The target was a toxin from Caedibacter taeniospiralis.

Target sequence: MKFKYSEEKNSWLLEQRGIGFAEMITEIEKGNIIDIVMHTNQTRYPHQRVMRILCLGTVYCVPYVKETEDVFFLKTLYPSRKATKEYLRQLKEE

Starting antibody Fv, numbered sequentially along each chain: VH: EVQLLESGGGLVQPGGSLRLSCAASGFTFRSYGMSWVRQAPGKGLEWVSAIGPNSYFIYYADSVKGRFTISRDNSKNTLYLQMNSLRAEDTAVYYCAKYLFLLDYWGQGTLVTVSS VL: DIQMTQSPSSLSASVGDRVTITCRASQSISDDLNWYQQKPGKAPKLLIYAASRLRSGVPSRFSGSGSGTDFTLTISSLQPEDFATYYCQQDYDFKSLTFGQGTKVEIK

Backbone model:
């Protein structure tokens, strides 16, 4: 797996949210993909797939596109409170 | 280079059980999902099951739900398929495949025959 | 489940012919359609992903087109090594992958 992203977007994420694509890539390579879903807003983001990534106890949504069979462009990242709560609930039931 | 080697196929009676294994090498196993796909003799491909890199997600085809269990051991780079309550229609070659975004690499398959 | 229907079930063609295989999905799958080649006694090989993108190392005589429900695999000039069965497969629904029933291509 190889990942690309906008350096400008990454800088913005680091400044505004304290986390960037490097942290997501690290967790993806560790196998911490919770699932892959379609973006909930298909009208605004048709064909947009989203990886949901576990990082430091929080589930992040990472919209991406396939550039090749082995190269993926990461568009952004944001935390999901709903997905985090669901993951934590499942962990307690185990 | 990616290598996937299935084992554990054989002859089993209807209602019996069998456990398939798939040994993986040539890639970072824990970073990828895995899948089982089967092909009955002279028939087409049928997806069976998929499992995420750390088993966070597990999916089954309706034809096998409740009877088959996919699992993996990342410390042994091995994928498993536990098949219970086997039926004649489960007779097939079972392929293991590397899967996260695409079924891009496949093993050679192992034959399961369910017959009286 | 998303049903995938291929046409034809089989065909015979001569070396150099243009061969066209179609695949229809029971609902829109966008461009989330892959094509595989399987030779007798071998595992399938991925040829095309995302409806039209050629996998690295696949000969350029193979091409894919379509989106939504109707998809086409084309072999522009059939070669003897293209004797195989071809499958379409959707990955629009990650929870339930499905394959077409296959198209057997025989060389005259």
């Amino acid at each position: 797996m190889k990942f690309k992203y906008s350096e400008e977007k990454n800088s913005w994420l680091l400044e505004q949210r304290g986390i960037g694509f490097a942290e997501m890539i690290t967790e993806i390579e560790k196998g911490n993909i919770i699932d892959i879903v379609m973006h909930t807003n298909q009208t605004r983001y048709p064909h947009q797939r989203v990886m949901r990534i576990l990082c430091l106890g929080t589930v992040y949504c990472v919209p991406y596109v396939k550039e090749t069979e082995d190269v993926f462009f990461l568009k952004t990242l944001y935390p999901s409170r709903k997905a985090t709560k669901e993951y934590l609930r499942q962990l307690k039931e185990e | 280079e990616v290598q996937l080697l299935e084992s554990g196929g054989g002859l089993v009676q209807p209602g019996g059980s069998l456990r398939l294994s798939c040994a993986a090498s040539g890639f970072t196993f824990r970073s990828y999902g895995m899948s089982w796909v089967r092909q009955a003799p002279g028939k087409g491909l049928e997806w069976v099951s998929a499992i995420g890199p750390n088993s966070y997600f597990i999916y089954y085809a309706d034809s096998v739900k409740g009877r088959f269990t996919i699992s993996r051991d990342n410390s042994k780079n091995t994928l498993y398929l536990q098949m219970n309550s086997l039926r004649a229609e489960d007779t097939a070659v079972y392929y293991c495949a590397k899967y996260l975004f695409l079924l891009d690499y496949w093993g050679q398959g192992t034959l399961v025959t369910v017959s009286s | 489940d998303i049903q995938m229907t291929q046409s034809p079930s089989s065909l015979s063609a001569s070396v150099g012919d243009r061969v066209t295989i179609t695949c229809r999905a029971s609902q829109s799958i966008s461009d989330d359609l892959n094509w595989y080649q399987q030779k007798p006694g071998k595992a399938p090989k991925l040829l095309i992903y995302a409806a039209s993108r050629l996998r690295s190392g696949v000969p350029s005589r193979f091409s894919g087109s379509g989106s939504g429900t109707d998809f086409t695999l084309t072999i522009s000039s059939l070669q003897p090594e293209d004797f195989a069965t071809y499958y379409c497969q959707q990955d629009y629904d990650f929870k339930s992958l499905t394959f077409g029933q296959g198209t057997k291509v025989e060389i005259k």

All structures and binding effects here were computed, and only experiments could confirm them.

## VH position 30

The first candidate changed R to Q at VH position 30 and was predicted to be neutral. Both side chains only grazed target E29, K30 and G31, so the arginine's charge apparently contributed little. The starting sequence remained the working design.

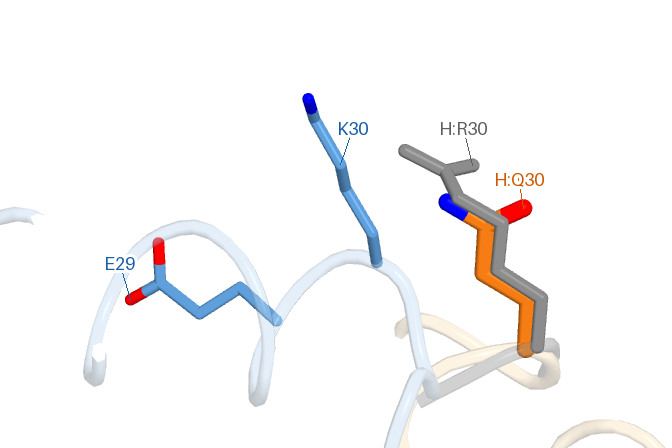
R to Q at VH position 30 near target E29 and K30, with the old side chain gray, the new one orange and target residues blue. Dashes in these pictures mark polar contacts in a single prediction; the text follows the consensus of the predictions, so the two can differ.

## VH position 54

Mutating N to L at VH position 54, in CDR-H2, was predicted to be harmful. The asparagine had hydrogen-bonded to target N32 and the backbone of K30 and G31. Leucine still lay against G31 and N32, but its side chain cannot form hydrogen bonds, which probably explains the cost. The mutation was dropped.

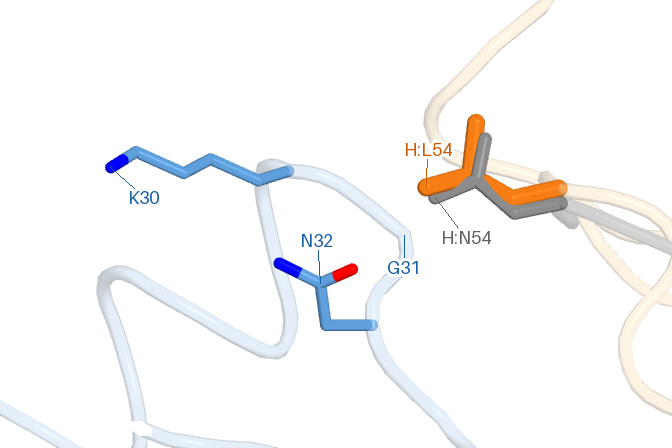
N to L at VH position 54, beside target K30, G31 and N32.

## VL position 55

R to N at VL position 55 was strongly disfavored by the calculation, and the complex could no longer be modelled reliably. The arginine, in CDR-L2, had only brushed target E69. Its charge may have suited that acidic neighbor, but so faint a contact does not explain the size of the loss. Arginine stayed.

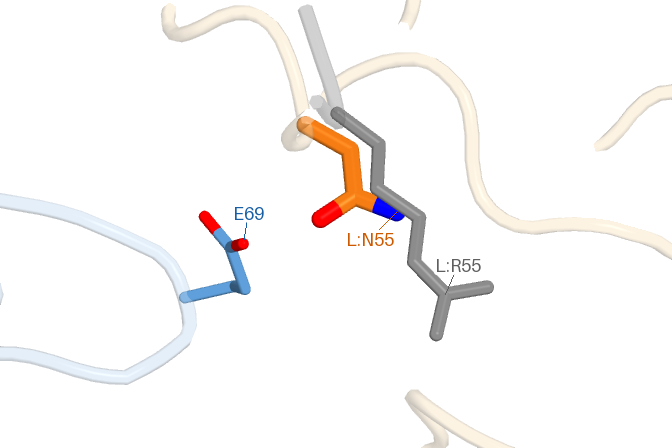
R to N at VL position 55, near target E69.

## VH positions 53 and 54

This candidate combined P to Q at VH position 53 with N to G at VH position 54, and was predicted to be highly deleterious. No dependable binding arrangement emerged. The proline had rested against target G31, next to the asparagine's hydrogen bonds. Losing a rigid residue and gaining a flexible one may have loosened the loop, though neither mutation can be blamed alone. Both were discarded.

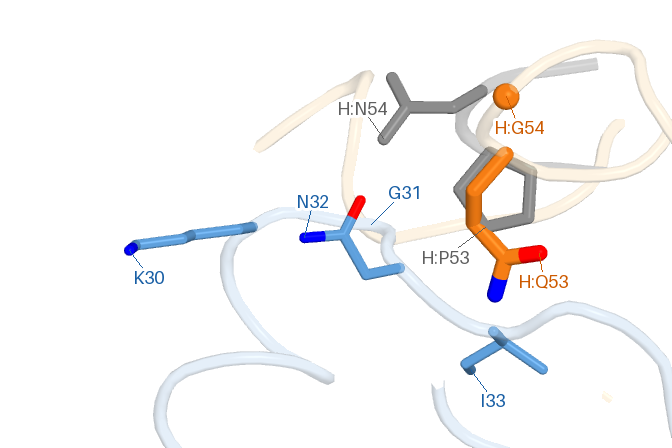
P to Q at VH position 53 and N to G at VH position 54, overlaid on the earlier pose with target K30, G31, N32 and I33.

## VH position 56

Y to F at VH position 56 was predicted to be harmless. Phenylalanine sat against target N32, I34 and Y87 just as tyrosine had, suggesting that the hydroxyl was dispensable. With nothing gained, the working design kept tyrosine.

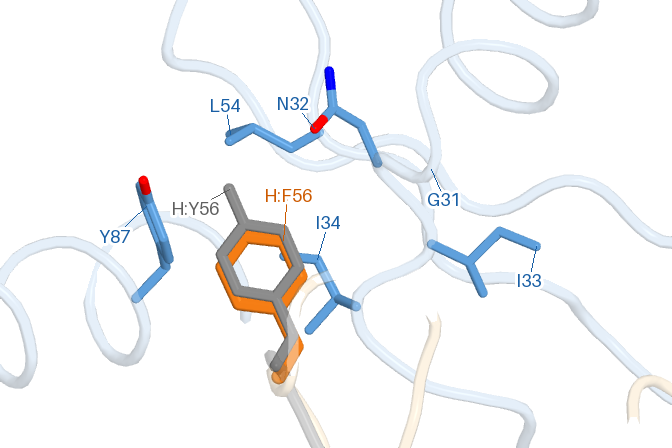
Y to F at VH position 56, with target N32, I34, Y87 and their neighbors.

## VH position 57

The calculation neither favored nor disfavored F to Y at VH position 57. Either ring leaned on target D35, and the added hydroxyl found no partner on the target. A new contact between VL Y92 and target H47 brought no evident benefit, and phenylalanine remained.

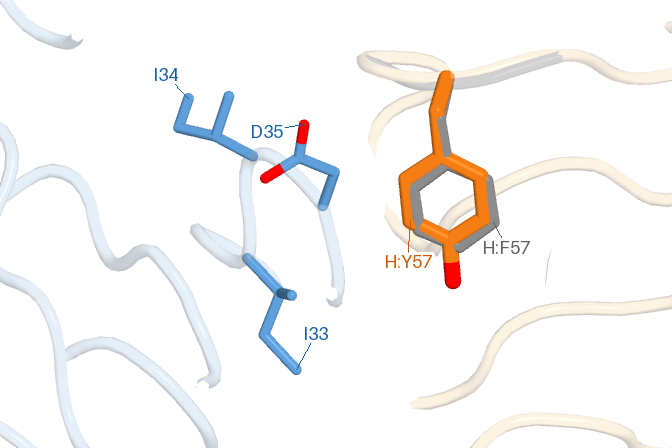
F to Y at VH position 57, beside target I33, I34 and D35.

## VH positions 32 and 57

Together, Y to T at VH position 32 and F to W at VH position 57 were predicted to be neutral. Threonine gave up the tyrosine's contact and backbone hydrogen bond with target M1, while tryptophan only skimmed target I33, I34 and D35. Other contacts shifted, perhaps in compensation: VH F101 reached M1, and VH Y56 replaced VH N54 in hydrogen bonding to target N32. Neither mutation was kept.

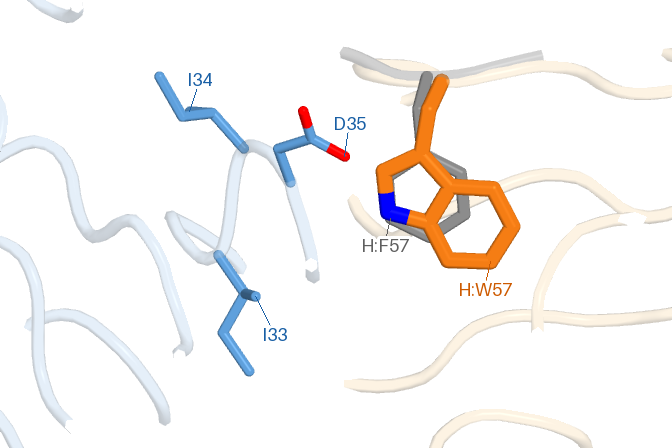
F to W at VH position 57, with target I33, I34 and D35.

## VH position 56 again

Going from Y to G at VH position 56 was predicted to be very harmful, and left the antibody's placement uncertain. Glycine removed the ring that had covered target N32, I34 and Y87. Since phenylalanine had been tolerated, the ring's broad surface was probably what mattered, although glycine's flexibility could also have hurt. Tyrosine was retained.

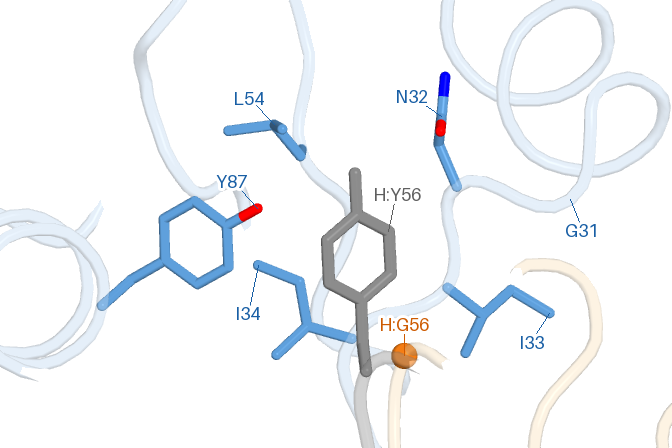
Y to G at VH position 56, with target N32, I34, Y87 and nearby residues.

## VL position 94

F to L at VL position 94, in CDR-L3, was strongly favored by the calculation. Leucine touched the same target residues as phenylalanine, I36 and R49, and VH Y56 picked up a contact with target I33. A smaller hydrophobic side chain may have let the antibody settle more comfortably, but the contacts alone do not account for so large a gain. This candidate became the working design.

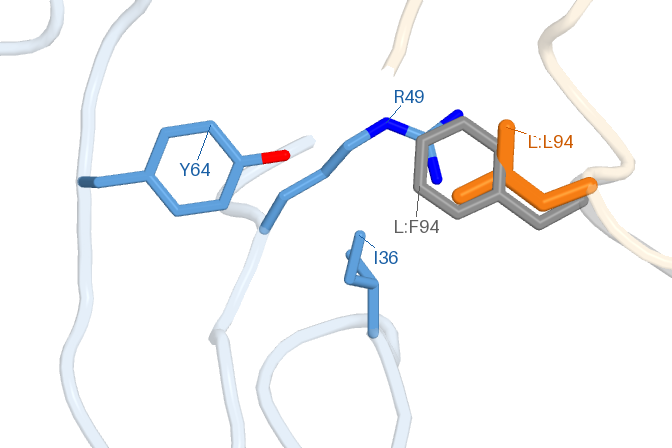
F to L at VL position 94, among target I36, R49 and Y64.

## VH position 100

Changing L to F at VH position 100, in CDR-H3, was predicted to be beneficial. Leucine had touched target M1 and I33, and phenylalanine extended that reach to M51 and F72. The neighboring VH F101 withdrew from target M51, Y64 and F72 and met I33 instead. The new ring seemingly took over this hydrophobic patch and fitted it better. The mutation joined the working design.

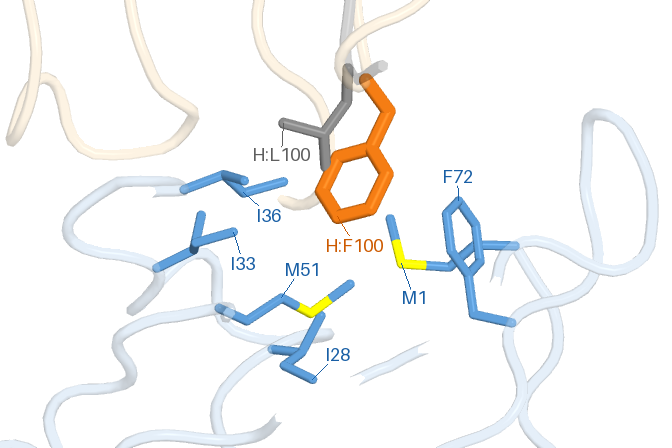
L to F at VH position 100, with target M1, I28, I33, I36, M51 and F72.

## Another residue at VH position 56

Y to E at VH position 56 was predicted to be severely deleterious, and the calculation found no trustworthy pose. By now the tyrosine lay across target N32, I33, I34, L54 and Y87. That largely nonpolar surface would be a poor home for a carboxylate, consistent with a preference for an aromatic ring. The working design was unchanged.

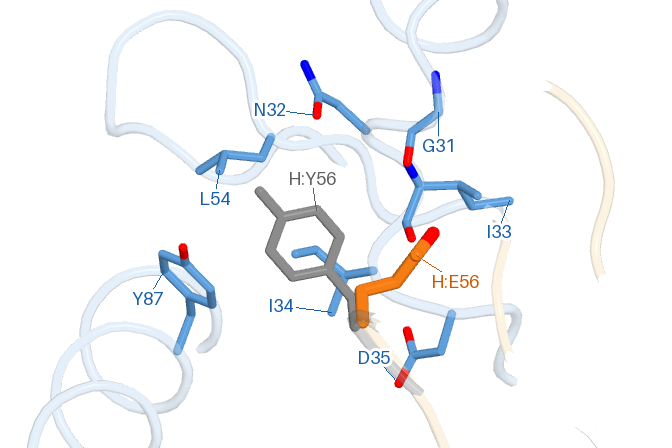
Y to E at VH position 56, overlaid on the earlier pose with target N32, I33, I34, L54 and Y87.

## VH position 59

The calculation disfavored Y to W at VH position 59. Tyrosine had been in marginal contact with target D35, and tryptophan made no lasting contact. VH P53 and VH F101 both lost touch with target I33, although the F101 backbone gained a hydrogen bond to target K66. The bulkier ring may have disturbed its neighbors, and it was not adopted.

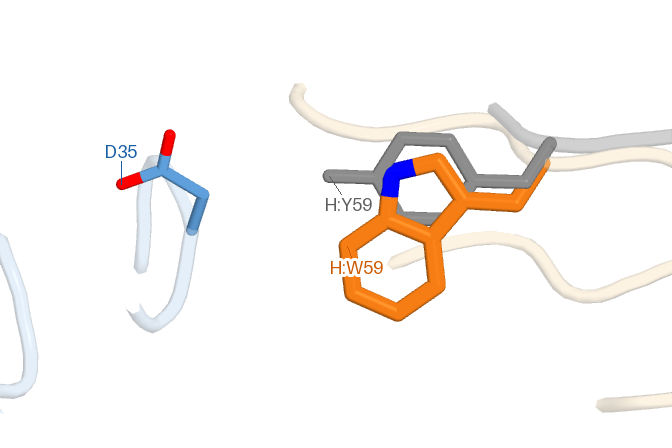
Y to W at VH position 59, near target D35.

## VH position 31

S to V at VH position 31, in CDR-H1, was predicted to be very harmful. Serine had touched target E29 and hydrogen-bonded to its backbone. Valine contacted both E29 and target M1 but lacked that bond. The same bond had vanished without penalty in the candidate mutated at VH positions 32 and 57, so valine's branched, nonpolar shape may also have fitted poorly. Serine stayed.

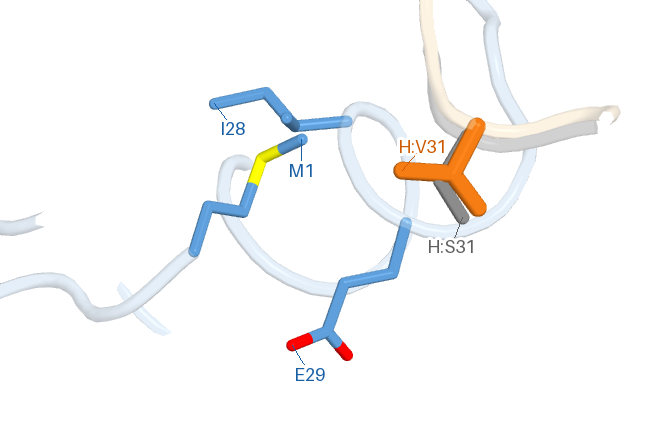
S to V at VH position 31, with target M1, I28 and E29.

## VH position 101 and VL position 32

The next candidate paired F to D at VH position 101 with D to T at VL position 32, and was predicted to be helpful. VH F101 had lain against target I33 and I36, whereas aspartate formed a hydrogen bond with target Y64 and a salt bridge with K66. VL T32 gave up the old salt bridge to target R49 and rested against M38.

Meanwhile, VH F100 spread onto target I28 and I36, and VL D31 gained a hydrogen bond to target H47. With VH F100 covering the hydrophobic patch, its neighbor may have been free to serve the polar rim. The mutations were not tested separately, so the credit belongs to the pair, and both entered the working design.

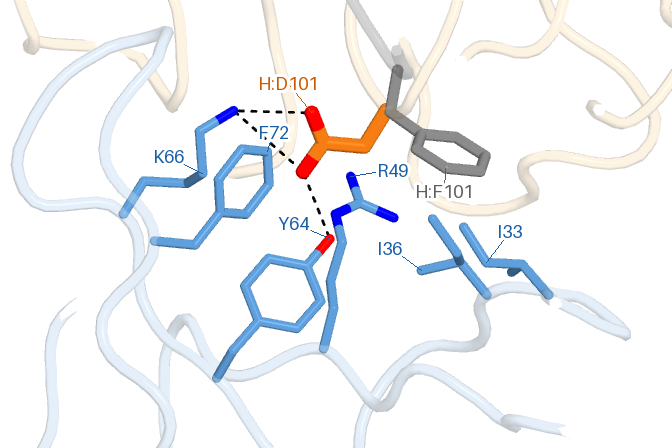
F to D at VH position 101, with target I33, I36, R49, Y64, K66 and F72.

## VH position 100 again

Reverting F to L at VH position 100 was predicted to be neutral. Leucine held on to target I33, I36 and F72 but lost M1, I28 and M51. Phenylalanine's earlier advantage thus seemed to depend on its surroundings, and with the latest pair of mutations in place, either hydrophobic residue sufficed. The working design kept phenylalanine.

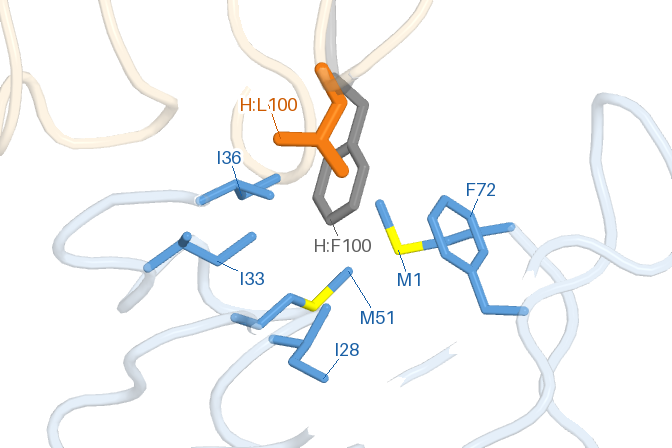
F to L at VH position 100, with target M1, I28, I33, I36, M51 and F72.

## VH position 31 and VL position 54

S to Y at VH position 31, combined with L to Y at VL position 54, was predicted to be deleterious. VH Y31 touched target E29 without serine's backbone hydrogen bond, and VL position 54 stayed off the target with either residue. VH N54 lost its hydrogen bond to target G31, and VL S56 lost its backbone bond to target E69, though VL R55 gained a salt bridge there. The result fitted a preference for serine at VH position 31, but either mutation could have contributed. Neither was kept.

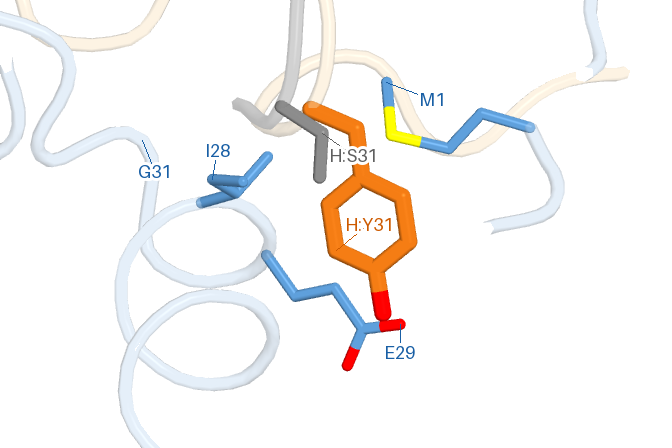
S to Y at VH position 31, with target M1, I28, E29 and G31.

## What the target wanted

The best design carried F to L at VL position 94, L to F at VH position 100, F to D at VH position 101 and D to T at VL position 32. The calculation favored it strongly over the start and modelled its interface with confidence.

Final sequence: VH: EVQLLESGGGLVQPGGSLRLSCAASGFTFRSYGMSWVRQAPGKGLEWVSAIGPNSYFIYYADSVKGRFTISRDNSKNTLYLQMNSLRAEDTAVYYCAKYFDLLDYWGQGTLVTVSS VL: DIQMTQSPSSLSASVGDRVTITCRASQSISDTLNWYQQKPGKAPKLLIYAASRLRSGVPSRFSGSGSGTDFTLTISSLQPEDFATYYCQQDYDLKSLTFGQGTKVEIK

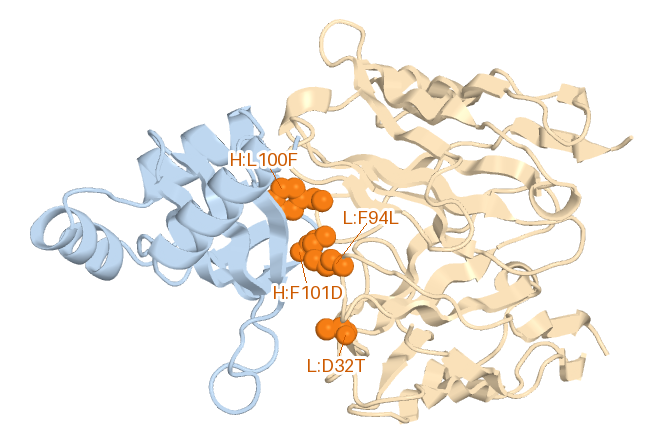
The final complex, with the target pale blue, the antibody pale orange and the mutated side chains as orange spheres.

The predictions favored hydrophobic side chains in three places: an aromatic ring at VH position 56 over target I34 and Y87, phenylalanine or leucine at VH position 100 against target I33, I36 and F72, and leucine over phenylalanine at VL position 94 beside target I36 and R49.

Around these, they favored polar partners. VH S31 and VH N54 hydrogen-bonded to the target backbone from E29 to G31, while VH D101, favored together with VL T32, engaged target Y64 and K66. Arginine was preferred to asparagine at VL position 55, near target E69. VL D91 paired with target R49, and VL Y49, R53 and S56 bound the target stretch from K66 to E69, though none of those VL residues was varied.

The calculation argued against glycine or glutamate at VH position 56, valine at VH position 31, leucine at VH position 54, tryptophan at VH position 59, and replacing VH P53 and N54 together with glutamine and glycine.